# Reading an antibody interface, mutation by mutation

Our target is a DUF7674 domain-containing protein: MIDKDEMFPPILKASPSFTPMWEEFLEEWKDENDLPLYLVLGELSRHIASLVEARKVDELKEIFLIVEHWHIEGSAYVKEAATVGLLEELQGENNAVSIEAYLLTESKRWWLKVNEFWDSGKLIRES

Our starting binder is an antibody Fv: VH: QVQLVQSGAEVKKPGASVKVSCKAFGYDFTAFYFHWVRQAPGQGLEWVGWIRFTSGRTNYAQKFQGRVTMTRDTSISTAYMELSRLRSDDTAVYYCARDENIRSPDTIWGQGTMVTVSS VL: DIQMTQSPSSVSASVGDRVTIACRASESVGINLNWYQQRPGKAPQLLIYAADELQSGVPSRFSGSGSGTDFTLTINSLQPEDFATYYCQQDKKFTATFGGGTKLEIK

In silico complex, binder last:
Amino acid sequence: MIDKDEMFPPILKASPSFTPMWEEFLEEWKDENDLPLYLVLGELSRHIASLVEARKVDELKEIFLIVEHWHIEGSAYVKEAATVGLLEELQGENNAVSIEAYLLTESKRWWLKVNEFWDSGKLIRES
Amino acid sequence: QVQLVQSGAEVKKPGASVKVSCKAFGYDFTAFYFHWVRQAPGQGLEWVGWIRFTSGRTNYAQKFQGRVTMTRDTSISTAYMELSRLRSDDTAVYYCARDENIRSPDTIWGQGTMVTVSS
Amino acid sequence: DIQMTQSPSSVSASVGDRVTIACRASESVGINLNWYQQRPGKAPQLLIYAADELQSGVPSRFSGSGSGTDFTLTINSLQPEDFATYYCQQDKKFTATFGGGTKLEIK
Repeated sequence: MIDKDEMFPPILKASPSFTPMWEEFLEEWKDENDLPLYLVLGELSRHIASLVEARKVDELKEIFLIVEHWHIEGSAYVKEAATVGLLEELQGENNAVSIEAYLLTESKRWWLKVNEFWDSGKLIRES
Repeated sequence: QVQLVQSGAEVKKPGASVKVSCKAFGYDFTAFYFHWVRQAPGQGLEWVGWIRFTSGRTNYAQKFQGRVTMTRDTSISTAYMELSRLRSDDTAVYYCARDENIRSPDTIWGQGTMVTVSS
Repeated sequence: DIQMTQSPSSVSASVGDRVTIACRASESVGINLNWYQQRPGKAPQLLIYAADELQSGVPSRFSGSGSGTDFTLTINSLQPEDFATYYCQQDKKFTATFGGGTKLEIK
């Protein structure tokens, strides 16, 4: 099971260019007991969008393999963060269609559920 | 346990701008939307737009496009709405409301901010 | 933007009555339809979401129905605290628009 504090170390290894943003986030929130990871997931969304424009295909494949594992093996927090913290943010990016091409089985399933909510109001539920 | 506290009443002349703030207390930084909704005296509710707090992404009602700007400051858990080129028919109570993410229908409203536009 | 038409604009009723309020969308919103209750001088409060789901703490005398373009709110056996203004609101396609409201007054 992947817990909250295990989310970002693999991302930083897969995408070293994200490290300056991660370090800035840690400094800004150094006095908090519980880091507001949803804020830095917003930054990761923008970073992913820029990697797509830069055609960093191998890096993106590694990132989305990590995200796939968040959906499969994550704690309740990590699974929710992967869906509404990251995938929903990615759907708001200008190049969301190109980003969608990197999704794997579980992340694609949740991507479609987020779209279904916005199209028809069906709430996303675990089942 | 989240509370939304809005800035105080404003009196403005036509053509001016107003910026209303909405500070969240007890905020846990989950992904969600802050809506701005206004209500003219004796009238119904009118949606102005939303801002997604974690990213700053916005969506405005067509009526307000070009006159409204929504921003936020994550370091002080505060959302802002600025409305420019004010007219007398912009006189209203302006509410902020927090909507949860797509997994929860919970909503929380601020107390409202009266904005009066008069010559 | 999706237009929401609400009827009637006001209704006068007695404690114990059954009241039905209608809401129509200019295009299909699926079940993306919420109902709010607003008392004078107070912010609106969510009553029903997803067309027919009661918000936590809302009495079972309230019910919602409908999908697509036509929706109703029904209040069975009115109580004194139910005299307020009721709004429908759609939230399809990352927007939100409200109906014009229905003021429920004591007869």

The site is mostly helical. It offers an acidic stretch (E80, E88, E89), a hydrophobic patch (W29, P36, Y38, L39), and another (V84, V114, F117, W118) beside the loop carrying S120 and G121.

Binder residues are marked VH or VL, and unmarked residues belong to the target. Numbering is sequential along each chain. Every structure and effect on binding here is computed, not measured. Each trial modifies the working design, the best so far, and is judged against it.

## Trial 1: VH S55D + VH I102A

Problem: VH S55 in CDR-H2 hydrogen-bonds to E89, while VH I102 in CDR-H3 nestles among V84, V114, F117, W118 and I124. Is the binder predicted to bind better with aspartate and alanine there?

Solution: No, far worse, and we discard the pair. No reliable pose emerges. Aspartate may repel E89 and alanine may leave a cavity, but we cannot separate their effects.

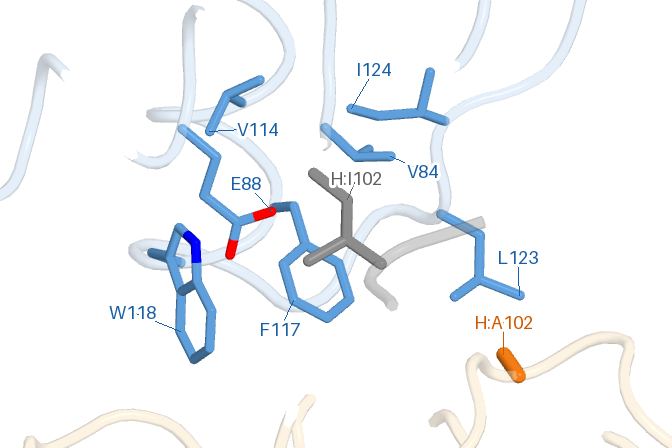
VH I102A overlaid on the earlier pose near V84, F117 and W118, with the old side chain gray, the new orange and target residues blue. Throughout, dashed lines are the polar contacts of just the one model drawn; the text goes by what most predictions agree on, which may be fewer bonds.

## Trial 2: VH F29R + VH R57L

Problem: VH F29 in CDR-H1 lies against W29, P36 and L39, and VH R57 in CDR-H2 against G92. Does this pair leave binding unchanged?

Solution: No, predicted binding goes down, so neither stays. The pose is uncertain. A charge on the hydrophobic patch, or one lost near the acidic stretch, could be responsible.

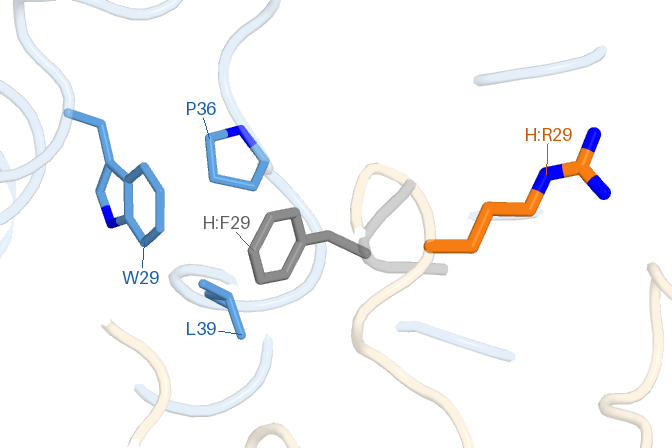
VH F29R overlaid on the earlier pose, with W29, P36 and L39.

## Trial 3: VH R52K

Problem: VH R52 in CDR-H2 forms salt bridges with E88 and E89 and hydrogen-bonds to the V84 backbone. How would lysine change engagement with the target?

Solution: It weakens modelled engagement, and arginine stays. The new contacts are unclear, but charge alone seems insufficient: lysine's single amine probably cannot span the partners that arginine's broad guanidinium reaches.

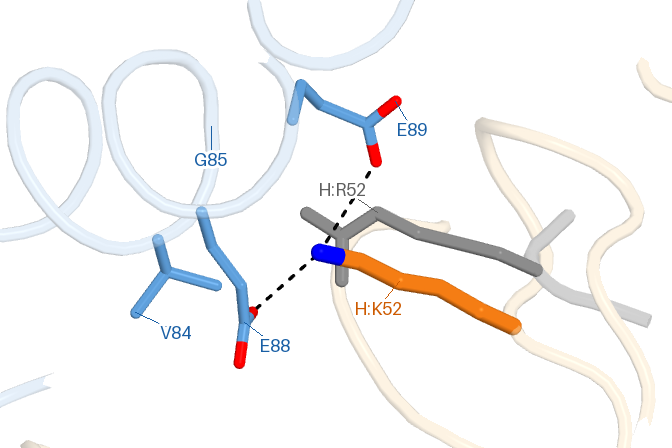
VH R52K beside V84, E88 and E89.

## Trial 4: VL N32G + VL F94Y

Problem: VL N32 in CDR-L1 touches S120 and hydrogen-bonds to the G121 backbone. VL F94 in CDR-L3 rests on W118. Does the binder bind better with these mutations?

Solution: No, it is predicted to bind worse, and we drop both. Without a dependable pose, we can only suspect the missing amide or the added hydroxyl.

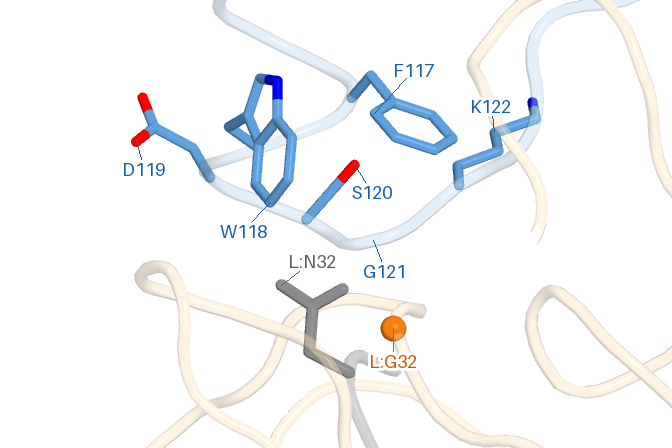
VL N32G beside the target segment from F117 to K122.

## Trial 5: VH R103D

Problem: VH R103 in CDR-H3 contacts E80, V84 and I124 and pairs with E126. Does aspartate leave binding unchanged?

Solution: No, computed binding falls sharply, so we keep arginine. The variant cannot be placed confidently. A short acid probably sacrifices packing while repelling the nearby glutamates.

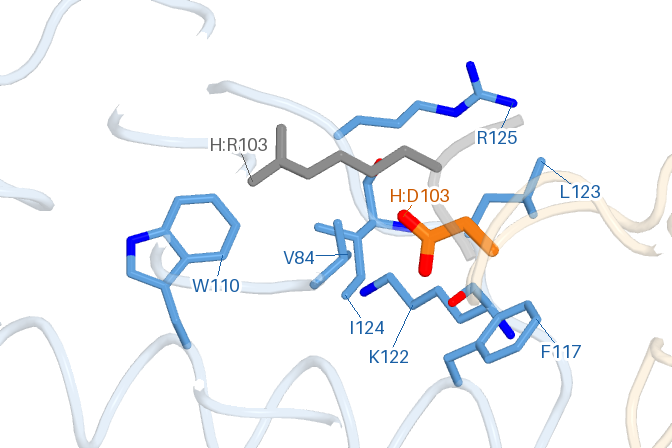
VH R103D overlaid on the earlier pose, near V84, F117 and I124.

## Trial 6: VH N101G + VL K93R

Problem: VH N101 in CDR-H3 hydrogen-bonds to E80 and touches V84. VL K93 in CDR-L3 shares a backbone hydrogen bond with W118. How would this pair change engagement?

Solution: It strengthens predicted engagement, and both enter the working design. VH G101 only grazes F117 and L123, while VL R93 leans on W118 and forms a salt bridge with D119.

Elsewhere, VH R57 gains a salt bridge with E93 and VH R103 with E80, although VH R103 leaves I124 and VL Y49 leaves L123. Glycine may let its loop resettle, and arginine may reach D119 more easily, but neither earns the credit alone.

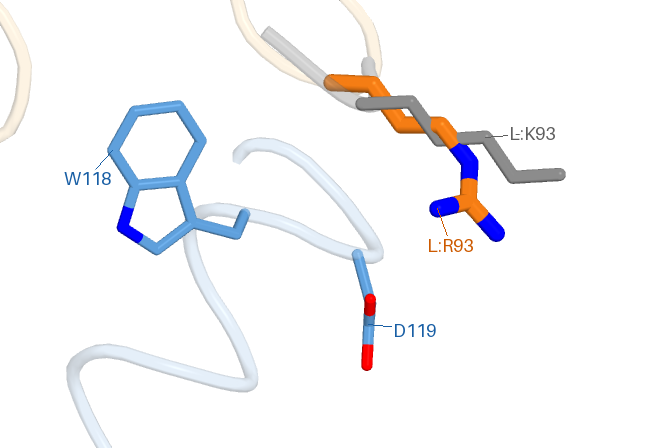
VL K93R with W118 and D119.

## Trial 7: VH R57S + VH R103A

Problem: VH R57 now pairs with E89 and E93 and hydrogen-bonds to the G92 backbone. VH R103 pairs with E80 and touches V84. Does the binder bind better with serine and alanine?

Solution: No, far worse in the prediction, and both arginines remain. No trustworthy pose results, but removing two positive charges from an acidic surface is a plausible cause.

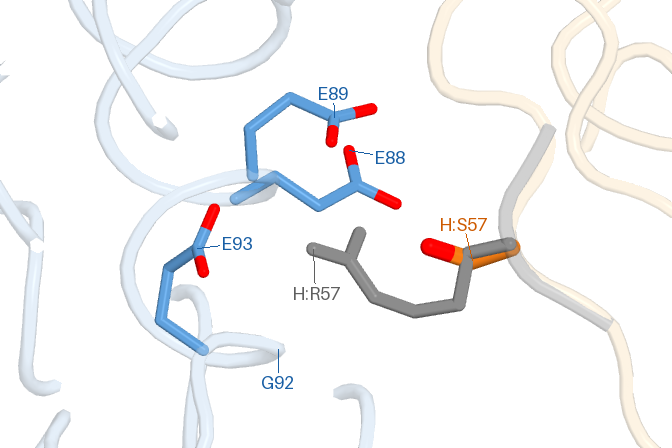
VH R57S overlaid on the earlier pose, with E89, G92 and E93.

## Trial 8: VL N32D

Problem: In the working design, VL N32 just brushes S120 and G121. Does the similarly shaped aspartate leave binding unchanged?

Solution: No, predicted binding drops steeply, and asparagine stays. VL D32 sits against G121, but VL R93 loses its salt bridge with D119, and VH T30 loses contact with Y38. An acid probably suits neither nearby D119 nor the backbone carbonyls, to which it cannot donate hydrogen bonds.

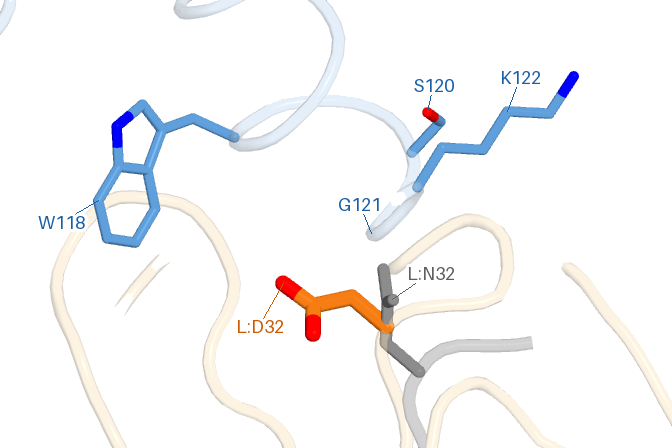
VL N32D near W118, S120, G121 and K122.

## Trial 9: VH R57K

Problem: VH R57 engages E89, E93 and the G92 backbone. How would lysine change engagement?

Solution: It greatly weakens computed engagement and is set aside. The pose is unresolved. As at VH R52, keeping the charge is not enough, suggesting that arginine's reach and multiple hydrogen-bond donors matter.

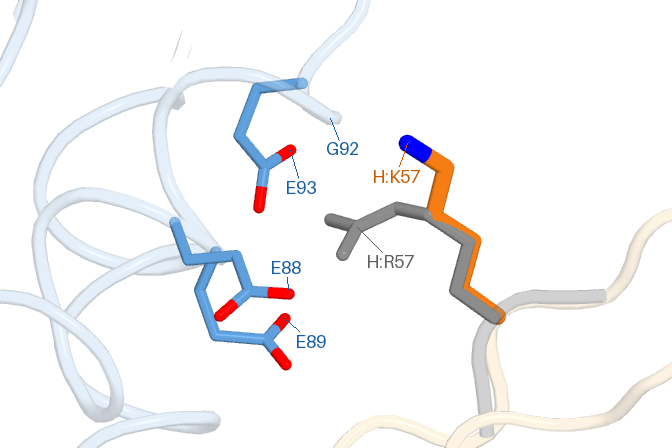
VH R57K overlaid on the earlier pose, with E89, G92 and E93.

## Trial 10: VH S104P + VL R93Y

Problem: VH S104 in CDR-H3 skims L123, while VL R93 contacts W118 and pairs with D119. Does the binder bind better with proline and tyrosine?

Solution: No, it is expected to bind far worse, so neither is kept. We have no firm pose. Proline may distort the loop, and tyrosine cannot form the salt bridge; either could contribute.

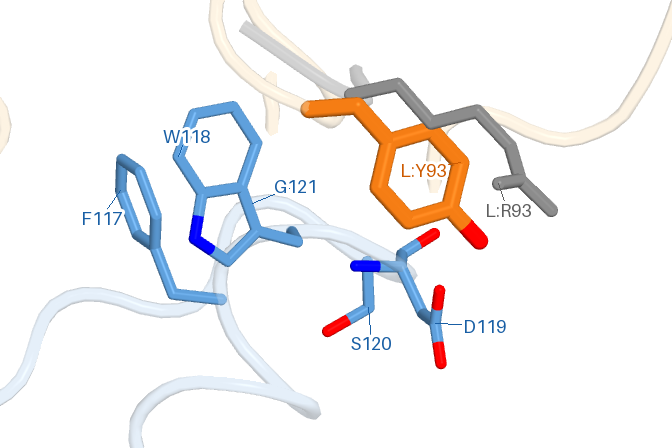
VL R93Y overlaid on the earlier pose, near W118, D119 and S120.

## Trial 11: VL F94R

Problem: VL F94 sets its aromatic ring against W118. Does arginine leave binding unchanged?

Solution: No, predicted binding goes up greatly, and the mutation joins the working design. VL R94 still lies against W118, adding a salt bridge with E88 and a hydrogen bond to Q91. VL N32 gains a hydrogen bond to the F117 backbone, while VH T30 leaves Y38. Arginine apparently does two jobs, covering the tryptophan while reaching polar partners that phenylalanine cannot satisfy.

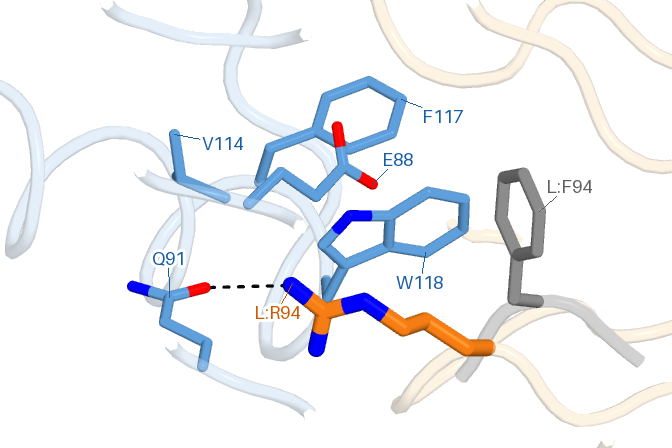
VL F94R with E88, Q91 and W118.

## Trial 12: VH A31G + VL R94G

Problem: VH A31 in CDR-H1 touches Y38 and V84, and VL R94 engages E88, Q91 and W118. How would two glycines change engagement?

Solution: They weaken modelled engagement severely and are dropped. VH G31 scarcely reaches its former partners, and VL G94 only grazes W118. Lost packing and polar bonds probably outweigh gains elsewhere, including a backbone hydrogen bond between VH I102 and I124.

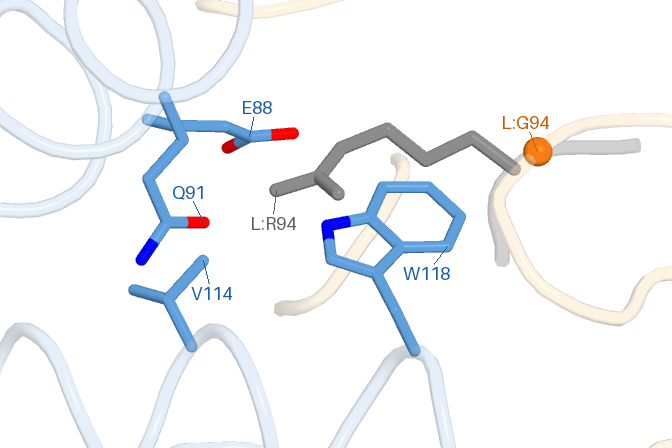
VL R94G with E88, Q91 and W118.

## Trial 13: VH T54N

Problem: VH T54 in CDR-H2 rests against Y38 and L39. Does the binder bind better with asparagine?

Solution: No, predicted binding is about the same, so threonine stays. VH N54 keeps both contacts and adds a hydrogen bond to the Y38 backbone. That bond may merely repay the cost of taking the amide out of water.

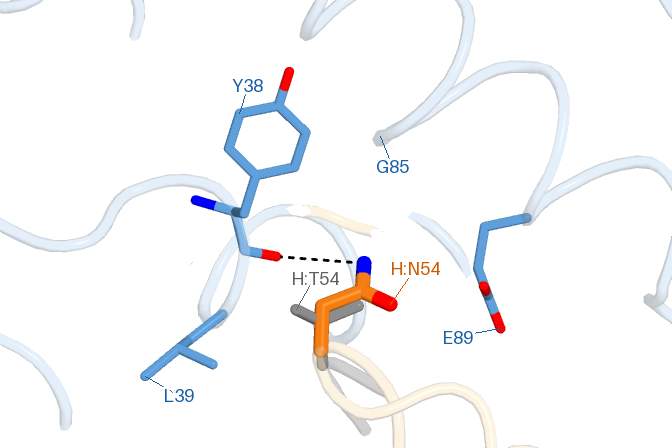
VH T54N near Y38, L39 and E89.

## Trial 14: VH F29Y

Problem: VH F29 covers W29, P36 and L39. Does adding a hydroxyl to its ring leave binding unchanged?

Solution: No, computed binding goes up, and we carry tyrosine forward. VH Y29 keeps the same partners. Elsewhere, VH T30 regains Y38, VH Y33 settles against E88, and VL N32 trades a hydrogen bond to the W118 backbone for one to that of S120. The binder may seat differently, but the local contacts do not explain the gain.

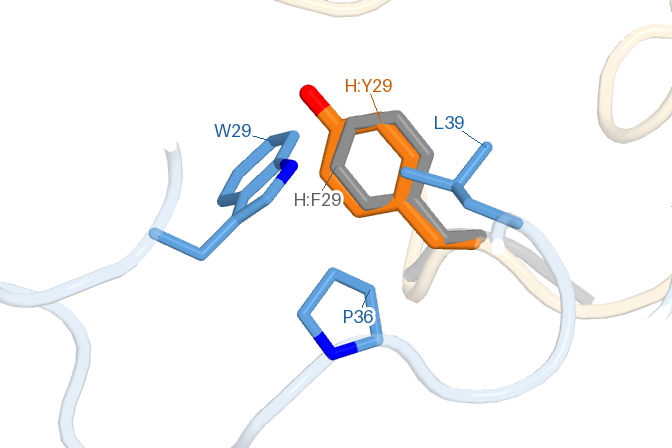
VH F29Y with W29, P36 and L39.

## Trial 15: VH S104T

Problem: VH S104 now makes only glancing contact with R125. How would threonine change engagement?

Solution: It weakens predicted engagement, so serine remains. VH T104 has no persistent target contact. So small a contact change explains little, though a branched side chain might disturb the loop.

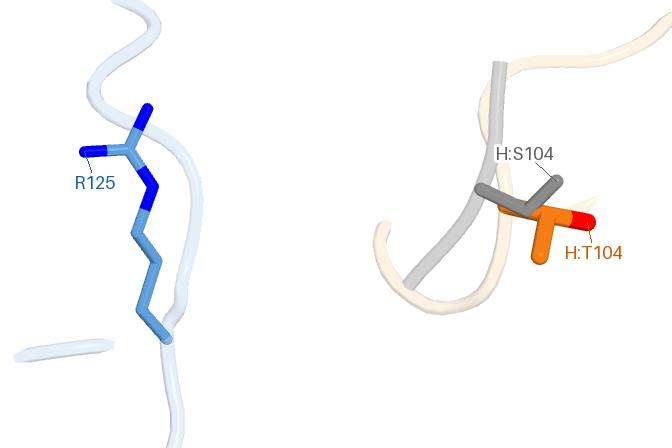
VH S104T with R125.

## Trial 16: VL A50M

Problem: VL A50 in CDR-L2 makes no lasting contact with the target. Does the binder bind better with the longer methionine?

Solution: No, modelled binding is worse, and we keep alanine. VL M50 reaches G121 and L123, but VH S55 loses its packing against E89, and VL N32 switches a hydrogen bond from S120 back to W118. VH T54 gains one to E89. The added bulk may shift the interface at a net cost.

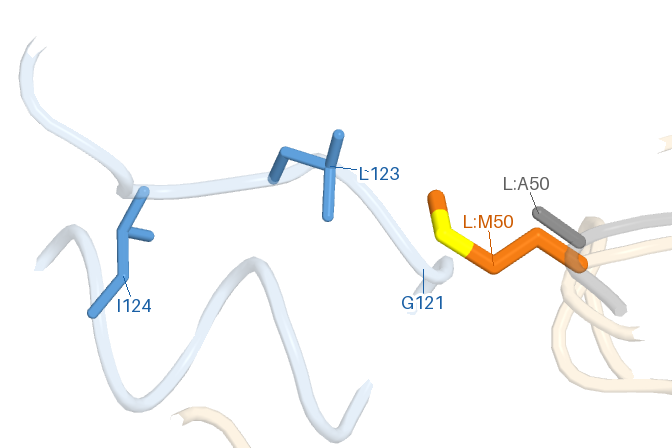
VL A50M with G121, L123 and I124.

## Trial 17: VL R94I

Problem: VL R94 bonds with E88 and Q91 while resting on W118. Does isoleucine leave binding unchanged?

Solution: No, predicted binding falls a long way, and arginine stays. VL I94 retains only W118. VL R93 regains its salt bridge with D119, but VL I31 loses a backbone hydrogen bond with S120. As with phenylalanine, hydrophobic contact alone seems a poor substitute for reaching E88 and Q91.

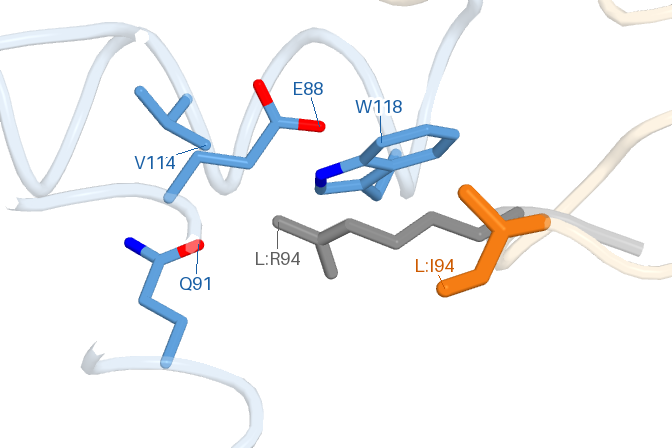
VL R94I with E88, Q91 and W118.

## What this target wants

The best design carries VH F29Y + VH N101G + VL K93R + VL F94R and is predicted, with a confidently modelled interface, to bind far better than the start.

Its sequence is: VH: QVQLVQSGAEVKKPGASVKVSCKAFGYDYTAFYFHWVRQAPGQGLEWVGWIRFTSGRTNYAQKFQGRVTMTRDTSISTAYMELSRLRSDDTAVYYCARDEGIRSPDTIWGQGTMVTVSS VL: DIQMTQSPSSVSASVGDRVTIACRASESVGINLNWYQQRPGKAPQLLIYAADELQSGVPSRFSGSGSGTDFTLTINSLQPEDFATYYCQQDKRRTATFGGGTKLEIK

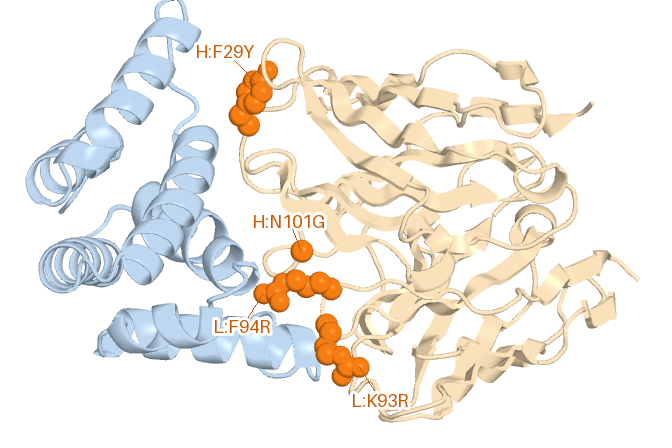
The final complex, with the target pale blue, the binder pale orange and side chains that differ from the start as orange spheres.

The predictions favor arginines facing the acidic stretch: VH R52 at E88 and E89, VH R57 at E89 and E93, and VH R103 near E80. The clearest single gain is VL R94, which joins E88 and Q91 while covering W118.

On the hydrophobic patches, they favor an aromatic at VH 29, tyrosine over phenylalanine, and probably a bulky nonpolar residue at VH 102. The neutral amide of VL N32 suits the target backbone around S120. VH G101 and VL R93 are supported only as a pair.

The predictions disfavor lysine at VH 52 or VH 57, aspartate at VH 103 or VL 32, and extra bulk at VH 104 or VL 50. They also caution that an added contact need not mean a better design.